# Mutating a minibinder against a Roadblock/LAMTOR2 domain

The target was a bacterial Roadblock/LAMTOR2 domain-containing protein: MSSPASAGEIADRLFSRHEAVRYVAVLDGSQLTLRERAGLADASEAESDRYEELLVNPTLLTLATRRGEIDCGGLGYLVVGYGNFQQLVVPTRAGHVSVAVEHGADPLAVLRDVEELLEPPRVE

The starting design was an 83-residue minibinder: GEAEAERMFELFADAFEKKIKKLKDEKAADWLVSVVRSLAGSEEGRDILRGPALAIAKNYEDDGDEESKVFKQVADYLEREAQ

The site was mostly helical. Target Y51, L54, L55 and V56 offered a hydrophobic surface, accompanied by charged E47, R50 and R66 and a loop at G29 and S30.

All structures and binding outcomes here were computed, and none was measured. Each mutant was built from and compared with the reference, the best design up to that point. Residues belong to the binder unless marked as the target's.

## K22Y and N59Y

K22 in helix 1 grazed target E45, while N59 in helix 3 hydrogen-bonded to the backbone of target S30. Predicted affinity fell sharply. Y22 made no stable contact, and Y59 bonded to target R50 instead. Y60 also lost its bond to target E47, so the added ring may have disturbed a polar network.

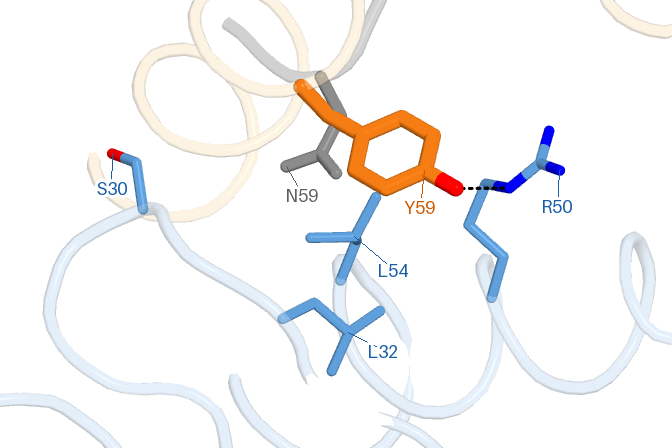
N59Y is shown beside target S30, R50 and L54, with the old side chain gray, the new one orange and target residues blue. In every panel, a dashed line is a polar contact in that particular model; some don't hold up in repeat predictions, and the text doesn't count them.

## L23Y and L49Q

Loop residue L23 lay against target E47 and S48, and L49 in helix 3 brushed target L55. The pair was computed to be strongly unfavorable. Y23 kept only target E47 and Q49 had no lasting partner, suggesting a loss of packing.

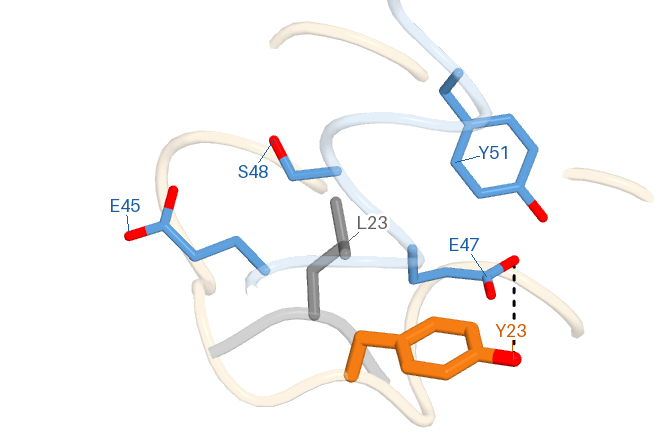
L23Y is shown with target E47, S48 and Y51.

## K19V and N59F

K19 in helix 1 skimmed target Y51, and N59 contacted target S30 and L54. This mutant was predicted to bind far more weakly, and it could not be placed reliably. Phenylalanine cannot make asparagine's side-chain hydrogen bond, which may have contributed.

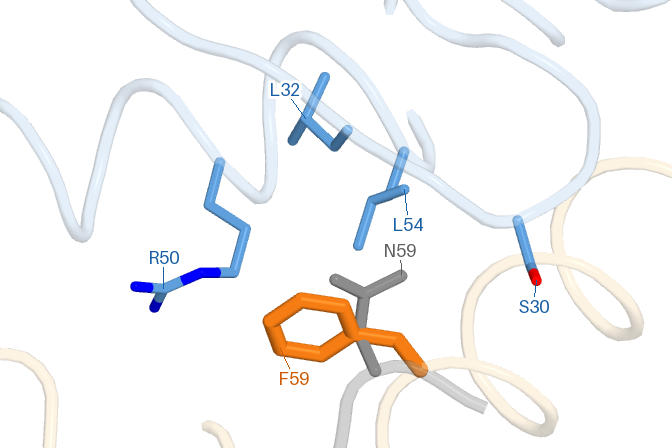
N59F appears with target S30, R50 and L54.

## F16D, L32V, I48M and K58R

F16 in helix 1 and L32 in helix 2 pressed against target Y51. In helix 3, I48 met target T62 and K58 met target S30. Predicted affinity dropped steeply, leaving no dependable model of the complex. Putting a charge into the hydrophobic cluster around target Y51 was one plausible cause.

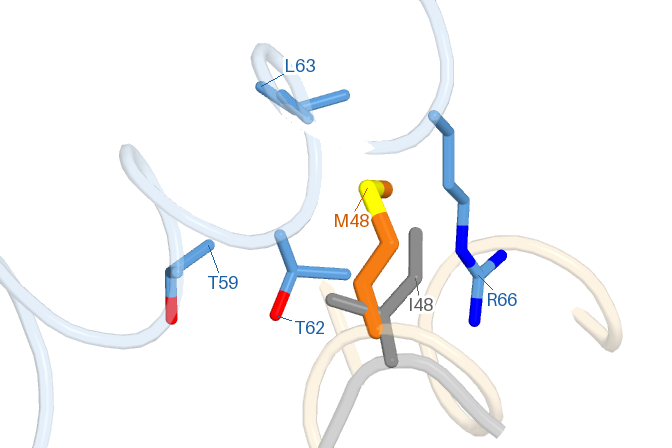
I48M is drawn with target T59, T62, L63 and R66.

## I48V, L49Y, L54I and A55L

Along helix 3, I48 rested on target T62, L49 grazed target L55, and both L54 and A55 brushed target S30. The combination was computed to be highly unfavorable. V48 shifted to target L63, Y49 packed against target L55, and binder L55 reached target L27 and P58, while I54 had no stable partner. The added contacts did not explain the result.

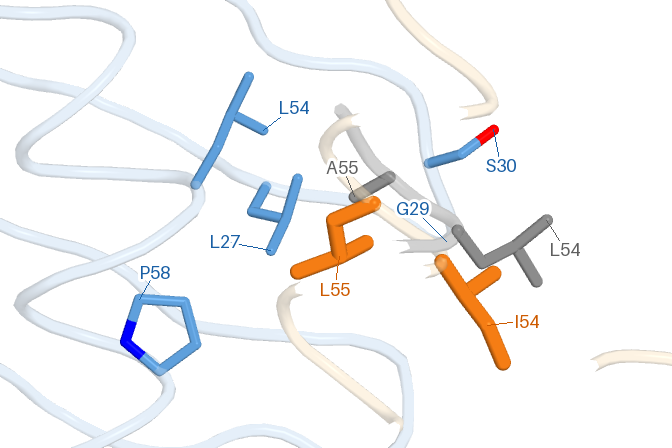
A55L and L54I are shown with target L27, S30 and P58.

## L49K and A55E

L49 lightly touched target L55, as A55 did target G29, S30 and L54. Much weaker binding was predicted, with no trustworthy placement. Both mutations put charges near target leucines, where shedding water was probably costly.

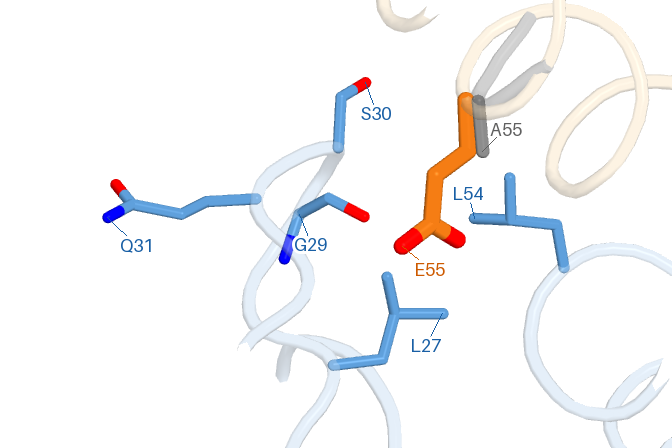
A55E is overlaid on the reference pose near target G29, S30 and L54.

## K19Y and Y60N

K19 grazed target Y51. Y60 in helix 3 packed against target R50 and Y51 and hydrogen-bonded to target E47 and R50. Predicted affinity fell a long way. Y19 packed against target Y51 and N60 bonded to it, but these contacts apparently could not replace those of Y60.

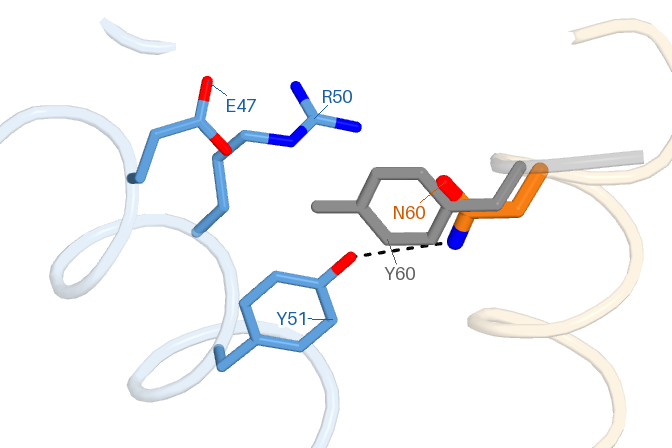
Y60N appears beside target E47, R50 and Y51.

## K24Y, L32W, I48L and K58S

Loop residue K24 made a backbone hydrogen bond with target E45, while L32, I48 and K58 met target Y51, T62 and S30, respectively. The mutant was predicted to bind much more weakly, and its position was uncertain. Tryptophan may have crowded target Y51, although its effect was not isolated.

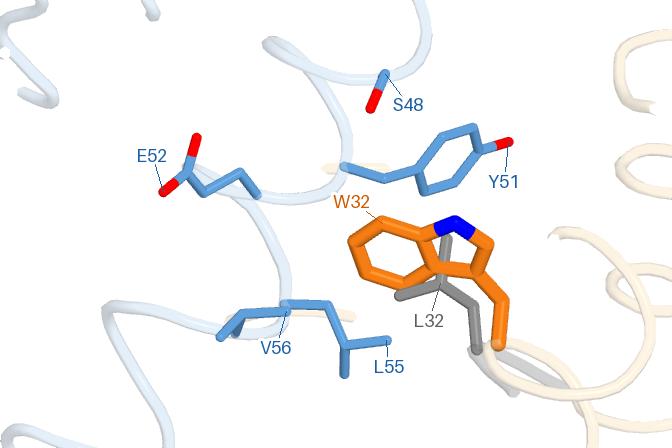
L32W is shown with target Y51, L55 and V56.

## I20L and A55E

I20 in helix 1 leaned on target Y51, and A55 sat at the edge of the target's S30 loop. These mutations were computed to be very unfavorable, and no reliable complex emerged. A second loss involving A55E cast suspicion on the glutamate, though leucine's different branching could also have mattered.

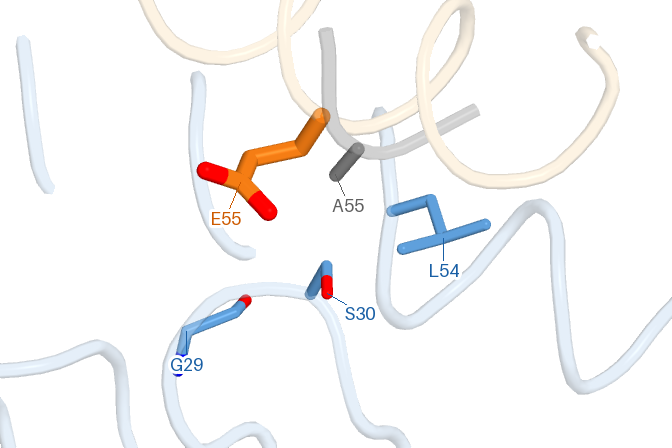
A55E is drawn with target G29, S30 and L54.

## G51Q and Y60F

G51 in helix 3 had no regular partner, whereas Y60 engaged target E47, R50 and Y51. Predicted affinity rose, and this mutant became the reference. Q51 just reached target G29. F60 kept the packing against target R50 and Y51 without the hydrogen bonds, suggesting that the ring mattered more than the hydroxyl. Replacing glycine may also have steadied the helix.

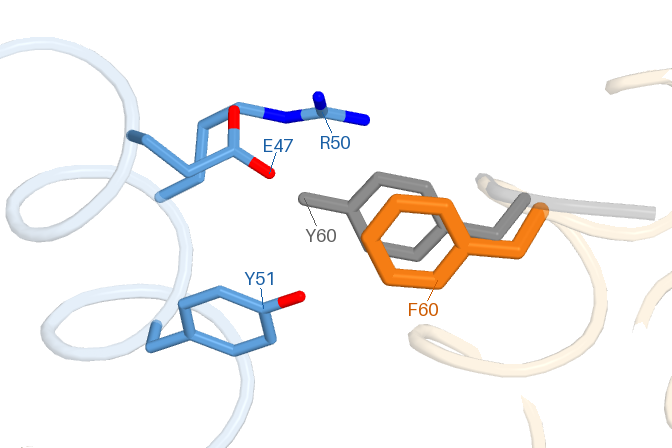
Y60F is shown with target E47, R50 and Y51.

## L39S and F60I

L39 in helix 2 skimmed target T59, and F60 lay against target R50 and Y51. Binding was predicted to be far weaker. S39 had no stable contact, I60 scarcely reached target Y51, and L23 lost the packing against that tyrosine that it had in the reference. As with asparagine, a smaller side chain at position 60 seemed a poor substitute for a ring.

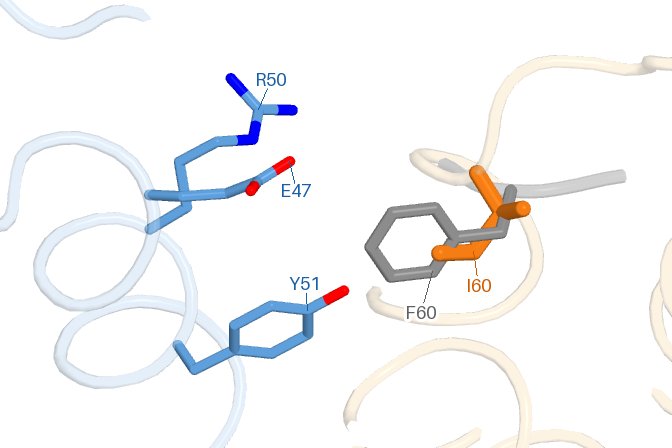
F60I appears with target E47, R50 and Y51.

## W31F, V35F, Q51A and F60Y

In helix 2, W31 covered target V56 and V35 had no consistent contact. Q51 grazed target G29, and F60 met target R50 and Y51. Predicted affinity fell heavily. F35 gained target L55 and T59, but F31 and A51 lost contact, and Y60 bonded to target E47 and Y51 while leaving target R50. Undoing Y60F and uncovering target V56 may both have contributed.

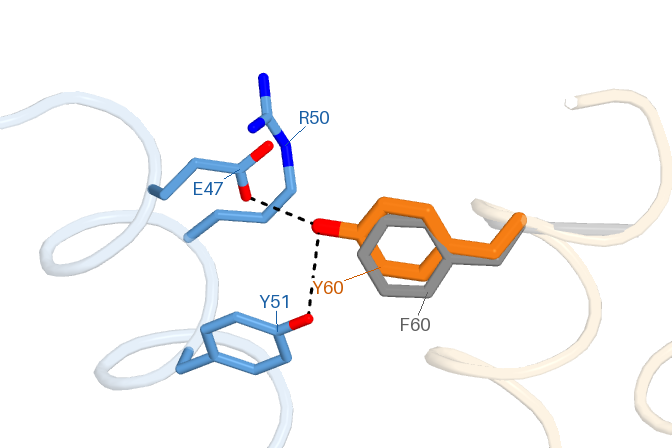
F60Y is drawn beside target E47, R50 and Y51.

## F16D and K24R

F16 packed against target Y51, while K24 now only brushed target S44. The pair was computed to be strongly unfavorable, with no credible bound arrangement. Because K24R preserved the charge at a marginal contact, suspicion again fell on F16D.

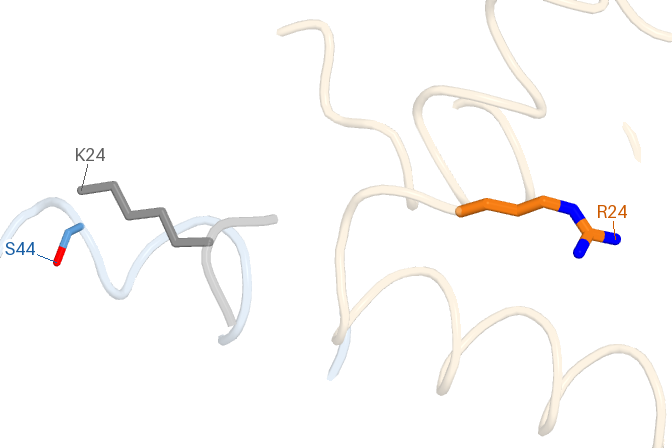
K24R is overlaid on the reference pose beside target S44.

## L23K and P52Q

L23 contacted target E47 and Y51, and P52 in helix 3 sat on target L55. This mutant was predicted to bind more tightly and became the reference. K23 hydrogen-bonded to target S48. Q52 bonded to the backbone of target L54, which proline could not do, and packed against target P58.

Elsewhere, F16 gained target L55 and E44 formed a salt bridge with target R66, while V36, I56 and N59 lost some packing. The new polar contacts may have outweighed those losses.

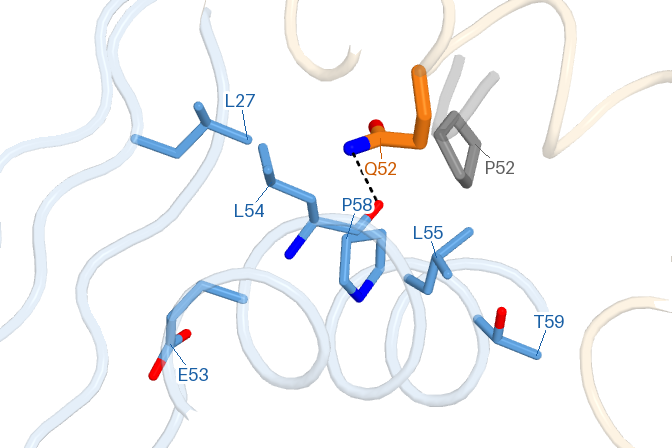
P52Q is shown with target L54, L55 and P58.

## W31M, A55Q, N59W and D63Y

W31 touched target V56, A55 touched target S30, and N59 hydrogen-bonded to target S30, L32 and R50. Loop residue D63 formed a salt bridge with target R50. Predicted affinity plunged, and the complex could not be modelled with confidence. Bulky rings at positions 59 and 63 plausibly broke up these polar contacts.

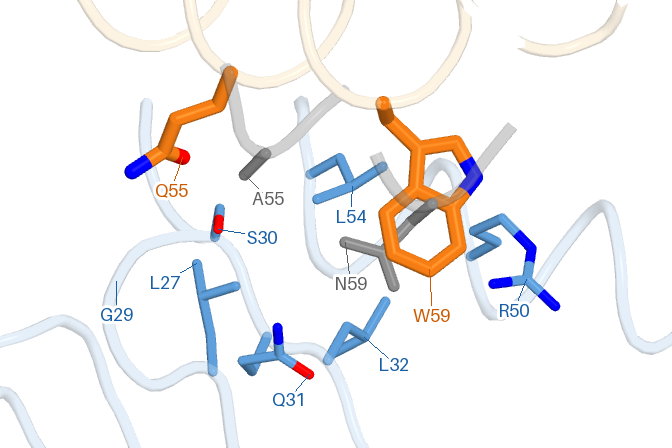
N59W and A55Q appear with target S30, L32, R50 and L54.

## D47R and I56H

In helix 3, D47 lightly contacted target R66, and I56 grazed target L54 and L55. The mutant was predicted to bind far more weakly, with no well-defined placement. Arginine may have repelled target R66, and polar histidine may have suited the leucines poorly.

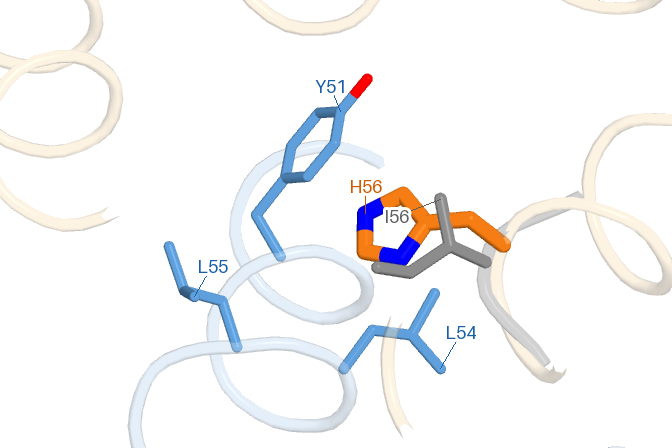
I56H is drawn with target Y51, L54 and L55.

## K23L, A28K, A40R and E43P

K23 hydrogen-bonded to target S48. A28 and A40 in helix 2 and E43 in helix 3 had no lasting target contacts. The set was computed to be favorable and was carried forward.

L23 regained target E47 and Y51, while K28 took over the bond to target S48 and added a salt bridge with target E52. Moving the lysine probably let packing and polar bonding coexist, although R40 and P43, still without partners, could have acted indirectly. Q51 gained a bond to target T62 and K19 a backbone bond with target Y51, but K19 also approached the like-charged target R50, and E44 lost its salt bridge.

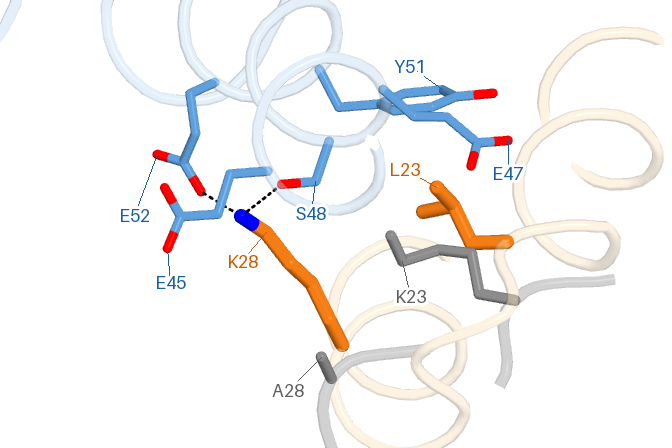
K23L and A28K are shown with target E47, S48, Y51 and E52.

## The final design

The best design carried A28K, A40R, E43P, G51Q, P52Q and Y60F, and was predicted to bind far more tightly than the starting design: GEAEAERMFELFADAFEKKIKKLKDEKKADWLVSVVRSLRGSPEGRDILRQQALAIAKNFEDDGDEESKVFKQVADYLEREAQ

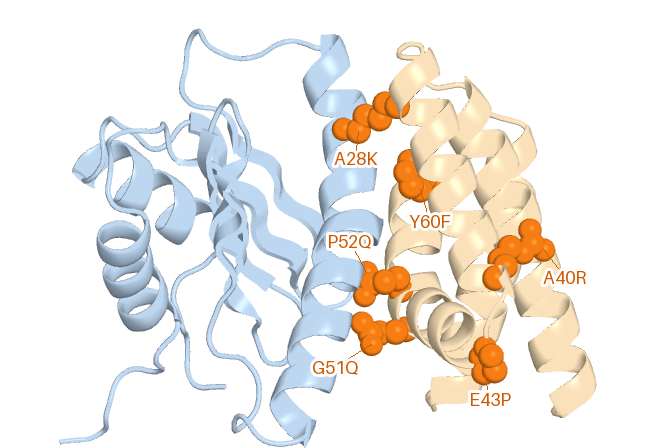
The whole final complex is shown with the target pale blue, the binder pale orange and side chains that differ from the start as orange spheres.

## What this target wants from a binder

The predictions favored a hydrophobic cradle for target Y51, built from F16, I20, L23, L32 and F60, with phenylalanine preferred among the residues tried at position 60. W31, I48 and I56 extended the packing to target V56, T62 and L54, respectively.

Around this core, they favored amides at positions 51, 52 and 59, bonding to target T62 and to the backbones of target L54 and S30. Complementary charges completed the interface, with K28, D47 and D63 facing target E52, R66 and R50, respectively.

They disfavored acidic residues at positions 16 and 55, larger replacements for A55, aromatic residues at 59 and loss of the ring at 60. Every mutant combined several mutations, so these preferences for single positions remained inferences.